Client: The site on NrdR, a transcriptional repressor from Agathobacter rectalis, mixes greasy helical surface with basic side chains. How does a minibinder cover the first while accommodating the second?

The target sequence is: MKCPFCSSDNTRVIDSRPADDNSSIRRRRLCDDCGKRFTTYEKVETIPLIVIKKDNNREQYDRSKIEKGVLLACHKRPISADTISKLVDEVEIEIFAREEKEISTSLIGELIMDRLKDLDAVAYVRFASVYREFKDVNTFMTELKKMLDTK

The starting binder is: DEKEKEMRLIELFFAAFGFDVKVTEKNLPRKLRAMKKMLRFFKKYSELSMLEKLSLFYKFDTLEEAVEYVEKQ

Here is the predicted structure of the unmutated complex.
Amino acid sequence: MKCPFCSSDNTRVIDSRPADDNSSIRRRRLCDDCGKRFTTYEKVETIPLIVIKKDNNREQYDRSKIEKGVLLACHKRPISADTISKLVDEVEIEIFAREEKEISTSLIGELIMDRLKDLDAVAYVRFASVYREFKDVNTFMTELKKMLDTK
Amino acid sequence: DEKEKEMRLIELFFAAFGFDVKVTEKNLPRKLRAMKKMLRFFKKYSELSMLEKLSLFYKFDTLEEAVEYVEKQ
């Protein structure tokens, strides 16, 4: 490991301990050339997932954006935060099981809508209306009618 | 029957905009008029996105407040 103070490669580990709930290793290092000490962290490499938006812009996958969208759809619905978290967990498992480096927002939205449809009809229609950018309330009403007919 | 489906649809519509409303045969005419007022408002302001429409109505505590607002628009 290159020393950040003098650029020497003559460095060694002098202490190692678990960090971040065993998800990383904190190492204290000493440079034998300049005598200064510094800390490094070792973590399991993660492969970033890229989300392709409808406008072809690209951004890194972010769980919190999905959670916020589901929370908004569940406003004033009898759905616990734990249920929402589990729904997003299931969607993430399916996303990463595809083993793809890139995924469309359309696919992510469909995975969420499939689960919301079984969970709560109002949350489903709210989410669908925003995610598919319904142009008018008639489309919204049509989706509500469909949910009544499937019961 | 068709009346029961209509009442359940009106309940779902209001629930979608954040209002927990029970629709009965007795109050059906009043609730239907309230829904039609909201639908007329959405047609008049069709440039608002669905997110903007939902967010607007999430701010009201009661259906009565929301209807009063749309009547002034």
């Amino acid at each position: 490991m290159k020393c950040p103070f003098c650029s020497s490669d003559n460095t060694r580990v002098i202490d190692s301990r678990p960090a971040d709930d065993n998800s990383s290793i904190r190492r204290r290092r000493l440079c034998d050339d300049c005598g200064k000490r510094f800390t490094t962290y070792e973590k399991v490499e993660t492969i970033p997932l890229i989300v392709i938006k409808k406008d072809n812009n690209r951004e890194q996958y972010d769980r919190s954006k999905i959670e916020k969208g589901v929370l908004l759809a569940c406003h004033k619905r009898p759905i616990s935060a734990d249920t929402i978290s589990k729904l997003v967990d299931e969607v993430e498992i399916e996303i990463f099981a595809r083993e793809e480096k890139e995924i469309s927002t359309s696919l992510i939205g469909e995975l969420i809508m499939d689960r919301l449809k079984d969970l709560d009809a109002v949350a489903y229609v709210r989410f669908a209306s925003v995610y598919r950018e319904f142009k008018d309330v008639n489309t919204f009403m049509t989706e509500l009618k469909k949910m009544l007919d499937t019961k | 029957d068709e009346k029961e489906k209509e009442m359940r649809l009106i309940e779902l519509f209001f629930a979608a905009f954040g209002f927990d409303v029970k629709v009965t045969e007795k109050n059906l005419p009043r609730k239907l008029r309230a829904m039609k007022k909201m639908l007329r408002f959405f047609k008049k302001y069709s440039e608002l996105s669905m997110l903007e429409k939902l967010s607007l109505f999430y701010k009201f505590d009661t259906l009565e407040e929301a209807v009063e607002y749309v009547e002034k628009q």

Consultant: Every structure and binding verdict here comes from computation, not experiment. At the start, the binder's first helix lays L9, L12, F13, A16 and F17 across a patch formed by target F140, M141, L144 and L148. Its second helix meets target V137, and its third reaches target L72, H75 and R126.

Client: For the first round, is binding impaired by the binder mutation K53L?

Consultant: No, it's predicted to be preserved. Neither lysine nor leucine at this third-helix position keeps a lasting contact with the target, which probably explains the indifference. The starting binder remains the best design so far.

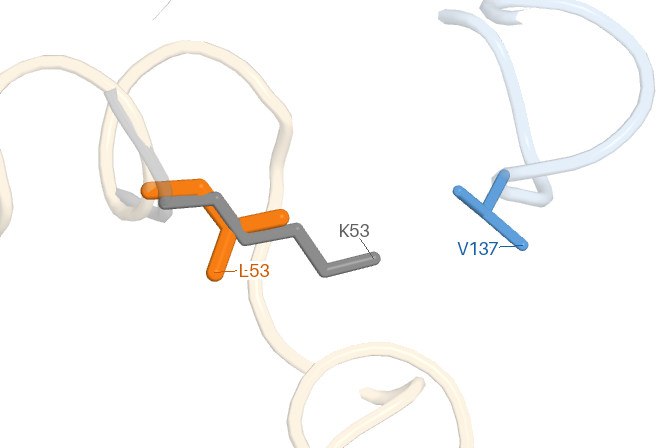
K53L is shown with target V137, with the old side chain gray, the new one orange and target residues blue. Throughout, dashed lines are the polar contacts of just the one model drawn; the discussion ignores those that don't recur across predictions.

Client: What would you expect R8F/L39Y to do to the strength of binding, if anything?

Consultant: Probably weaken it greatly. In the first helix, F8 rests on target L148 as the arginine does. In the second, Y39 keeps target V137 but trades target M141 for packing and a hydrogen bond with N138. Binder F17 also leaves target F140. Lost nonpolar packing may outweigh the new polar contacts, but neither mutation can be blamed alone. Both are dropped.

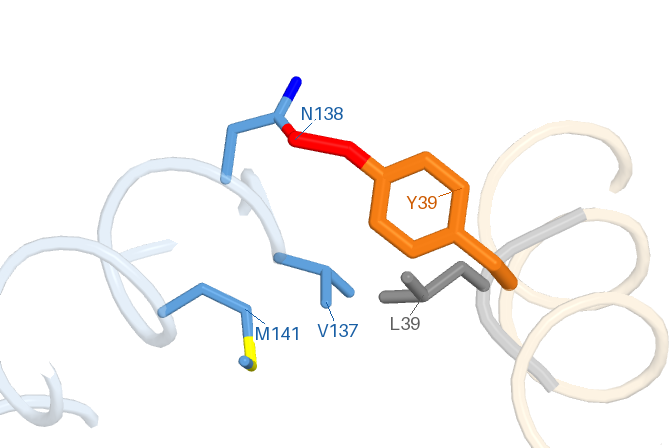
L39Y is shown with target V137, N138 and M141.

Client: I only have budget for variants that improve binding. Does A16L/G18Q qualify?

Consultant: It doesn't; predicted binding goes down. In the first helix, L16 extends beyond alanine's contacts with target R126 and F140 to reach V122, V125 and L144. In the following loop, Q18 lies against target K76 and hydrogen bonds to it, where glycine uses its backbone. The added contacts don't explain the decline.

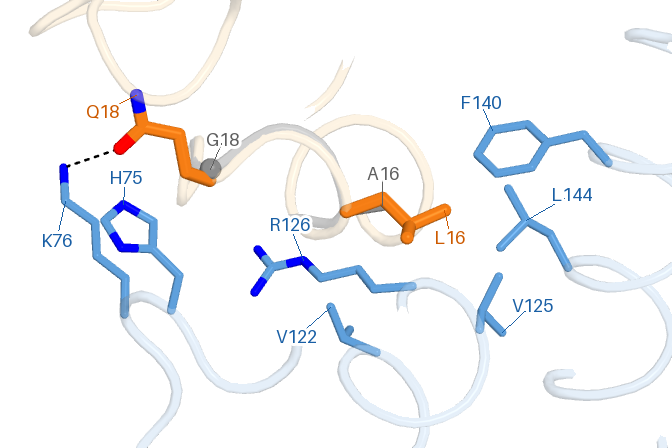
A16L/G18Q is shown with target K76, V122, V125, R126, F140 and L144.

Client: Imagine a version that differs from the best design so far only by A16V/L51K. How would its affinity compare?

Consultant: Slightly higher predicted affinity, so both mutations carry forward. V16 keeps the backbone hydrogen bond to target R126 and the contact with F140, and adds target V125. In the third helix, K51 lies against target L72 and V130 just as leucine does, plausibly through its hydrocarbon stem. Valine may fill a small gap, though the pair's effects aren't separated.

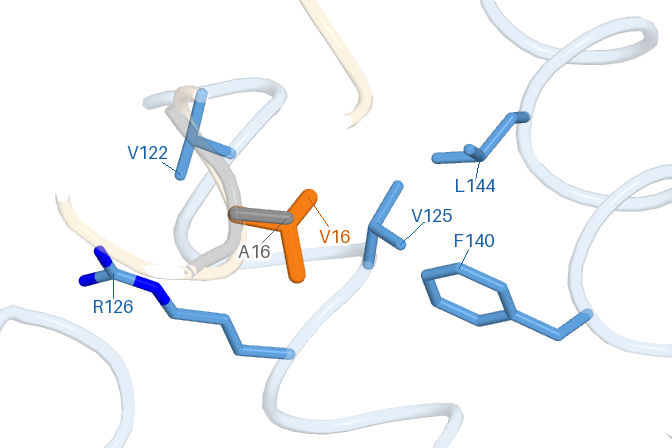
A16V is shown with target V125, R126 and F140.

Client: Is G18D/Y58T harmful or helpful to the complex?

Consultant: Neither; it's modelled as roughly neutral and isn't kept. In the third helix, Y58 packs against target L72, H75 and R126 and hydrogen bonds to R126 and the L72 backbone. Threonine gives all that up. Meanwhile, where G18 only grazes the target, D18 forms a salt bridge with target R126, hydrogen bonds to H75 and leans on K76. An acid suits this basic patch and may offset the missing ring.

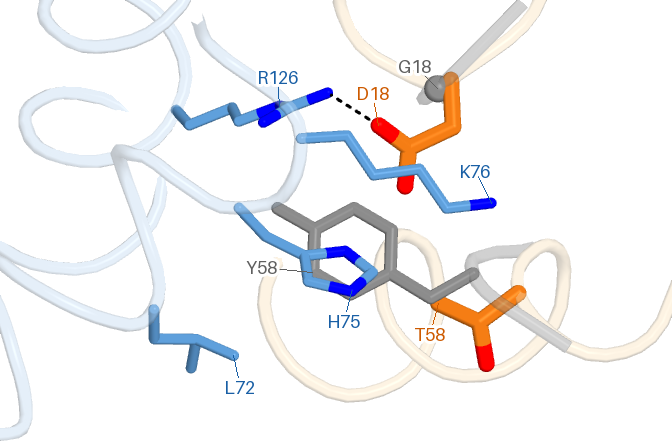
G18D/Y58T is shown with target L72, H75, K76 and R126.

Client: Answer with up, down, or flat: how does G18W/F42W affect binding?

Consultant: Down, and steeply, in the prediction. Beforehand, G18 only brushes target K76 and R126, and second-helix F42 skims target V137. With both tryptophans, the binder has no reliable placement, so there are no new contacts to interpret. Crowding at either position is a possible cause.

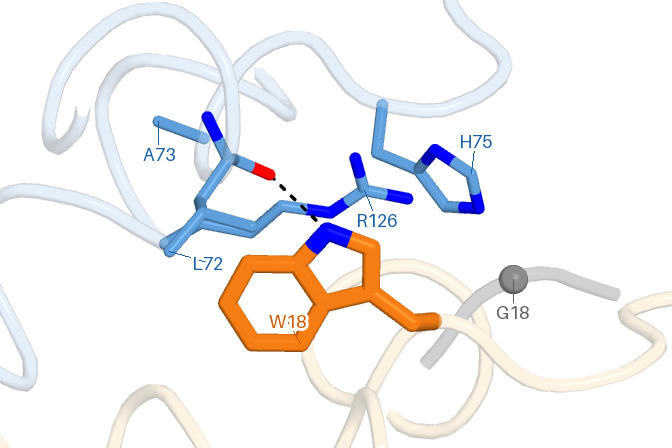
G18W is shown with target L72, A73, H75 and R126.

Client: Is binding impaired by L39Q/Y58F?

Consultant: Not at all; it's predicted to be slightly enhanced. Q39 stays on target V137 but releases M141. F58 retains the ring's packing against target L72, H75 and R126 while shedding tyrosine's hydrogen bonds, so those bonds appear dispensable. Both mutations join A16V/L51K in the best design so far.

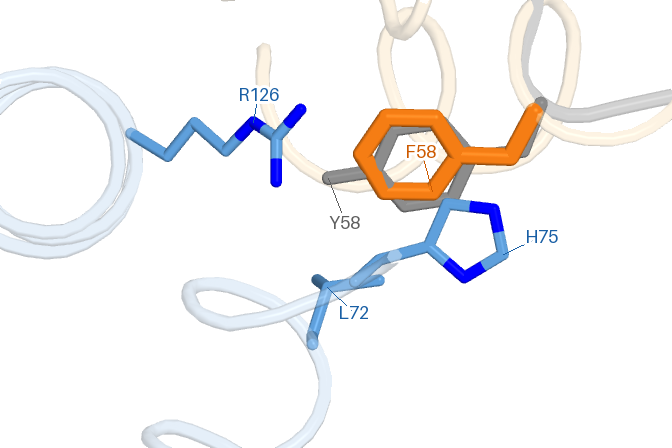
Y58F is shown with target L72, H75 and R126.

Client: What would you expect the reversal F58Y to do to binding strength?

Consultant: Probably weaken it slightly, so F58 stays. The hydroxyl restores hydrogen bonds to target R126 and the L72 backbone, with the same packing partners. Because binder Q39 remains, this round isolates a small preference for phenylalanine. Perhaps the bonds don't quite repay the cost of stripping water from the hydroxyl.

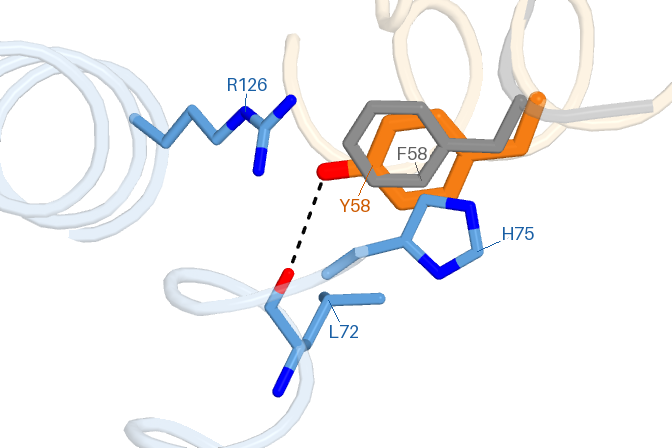
F58Y is shown with target L72, H75 and R126.

Client: Does K51W/F60E qualify for a budget reserved for better binding?

Consultant: It doesn't; computed binding falls sharply. W51 touches target L72 and V130, as lysine does, and binder loop position 60 hardly reaches target K76 with either side chain. Binder F58 loses target L72, so the bulky tryptophan may disturb its neighbour, but the contacts don't account for so large a drop.

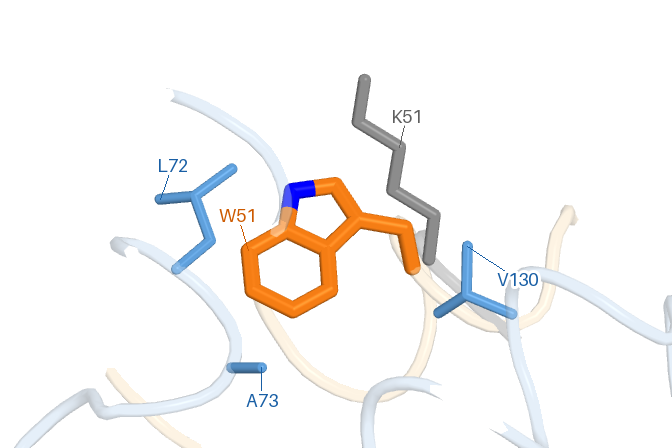
K51W is shown with target L72, A73 and V130.

Client: Suppose the only difference from the best design so far is L9K. How would affinity compare?

Consultant: Lower predicted affinity than the reference. From the first helix, L9 nestles among target M141, L144, K145 and L148. Lysine keeps the nonpolar partners but loses target K145. A positive charge is probably unwelcome on a greasy patch beside another lysine.

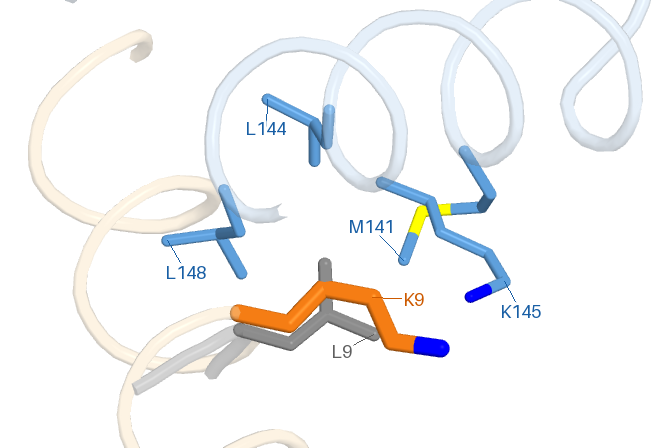
L9K is shown with target M141, L144, K145 and L148.

Client: Is L12W/F17V harmful or helpful to the complex?

Consultant: Harmful, by prediction. Both sit in the first helix. L12 covers target L144, M147 and L148, whereas W12 keeps only M147 and picks up A121. Shrinking F17 to valine nearly removes its contact with target F140. Hydrophobic coverage thins at both positions, and either could be responsible.

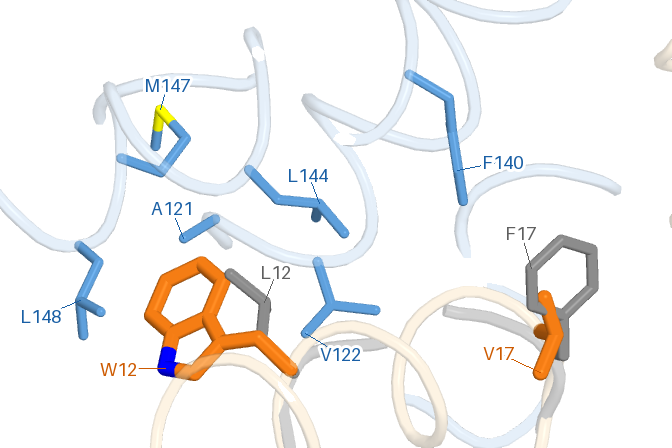
L12W/F17V is shown with target A121, F140, L144, M147 and L148.

Client: Up, down, or flat: how does F58M affect binding?

Consultant: Down, as modelled. Methionine meets the same target residues, L72, H75 and R126, so its partners alone don't explain the loss. A flat, rigid ring may fit against histidine and arginine better than a flexible chain does.

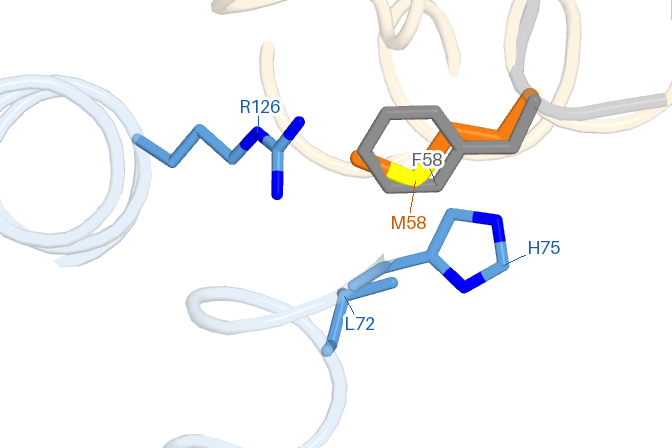
F58M is shown with target L72, H75 and R126.

Client: Is binding impaired by L12F?

Consultant: No, it's predicted to be enhanced, and the mutation is kept. F12 holds leucine's contacts with target L144, M147 and L148 and adds A121, V122 and V125, although binder R8 slips off target L148. Phenylalanine seems to bridge these nonpolar helical surfaces, which leucine spans less fully and tryptophan, alongside F17V, covers poorly.

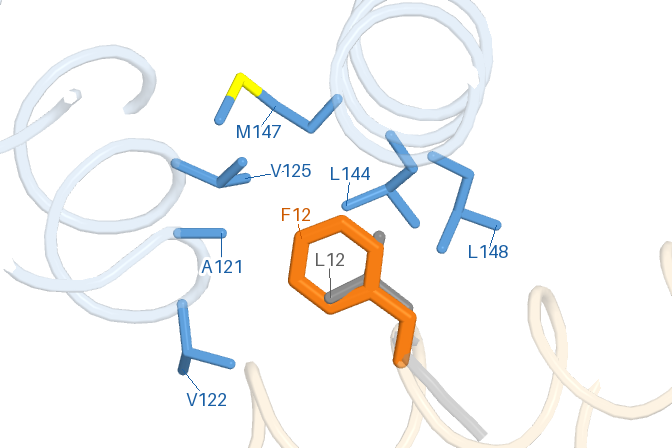
L12F is shown with target A121, V122, V125, L144, M147 and L148.

Client: What, if anything, would you expect L9P to do to binding strength?

Consultant: Probably weaken it severely. P9 keeps target K145 and L148 but loses M141 and L144, and the binder shifts position. Binder F13 leaves target L144, while binder V16 and F17 leave target F140. Proline lacks the backbone hydrogen bond donor that a helix uses, so it likely distorts this stretch.

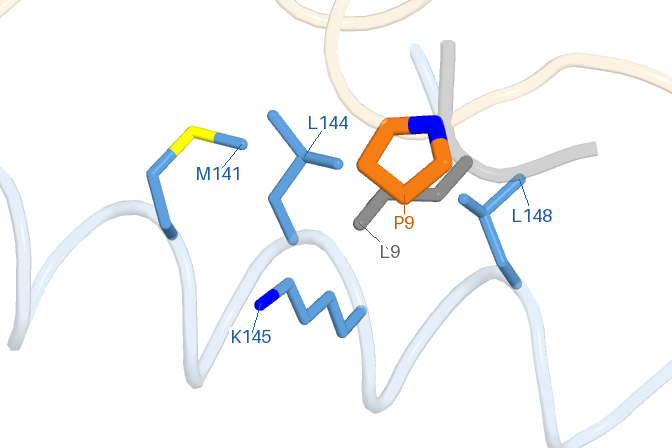
L9P is shown with target M141, L144, K145 and L148.

Client: My budget still covers only improvements. Does F42Y/S46Y qualify?

Consultant: It doesn't; predicted binding is flat. Y42 keeps phenylalanine's contacts with target V137 and F140, and adds packing against target F134 and a hydrogen bond to its backbone. In the adjoining binder loop, S46 scarcely meets target K135, while Y46 bonds to it through its own backbone. These bonds may merely replace ones made with water.

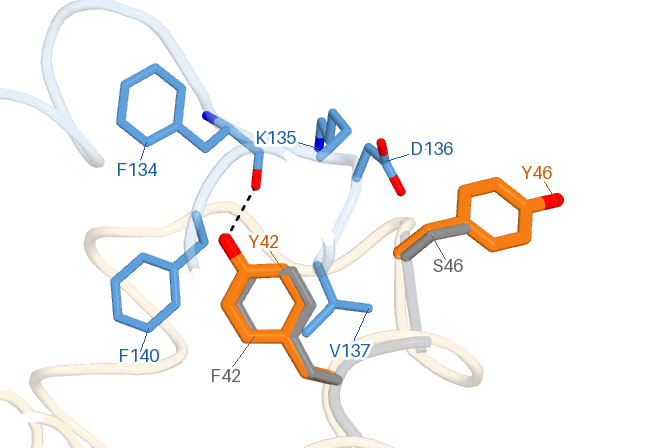
F42Y/S46Y is shown with target F134, K135, V137 and F140.

Client: Which design is best overall?

Consultant: The one carrying L12F/A16V/L39Q/L51K/Y58F. It's predicted to bind far better than the start, with a confidently modelled interface.

Its sequence is: DEKEKEMRLIEFFFAVFGFDVKVTEKNLPRKLRAMKKMQRFFKKYSELSMKEKLSLFFKFDTLEEAVEYVEKQ

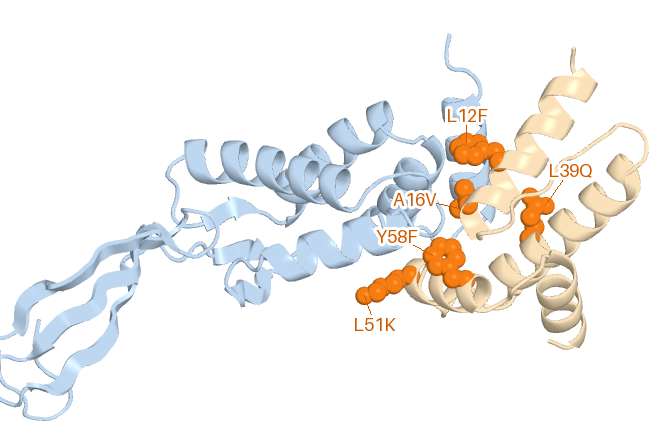
The whole final complex is shown with the target pale blue, the binder pale orange and side chains that differ from the start as orange spheres.

Client: So what does this target want from a binder?

Consultant: The predictions favor a well-fitted nonpolar face on the first helix: leucine at 9, phenylalanine at 12 reaching from target A121 to L148, and F13, a compact V16 and F17 around target F140. On the third helix, they favor phenylalanine at 58 against target L72, H75 and R126, slightly over tyrosine and plainly over methionine. Binder F42, M50 and L54 add supporting packing, while glutamine at 39 and lysine at 51 are accommodated.

They disfavor lysine and especially proline at binder position 9. The pairs that put tryptophan at 12, at 18 and 42, or at 51 also fare badly, as do R8F/L39Y and A16L/G18Q, though individual blame is uncertain. Across these variants, close hydrophobic fit looks more useful than added bulk or extra hydrogen bonds.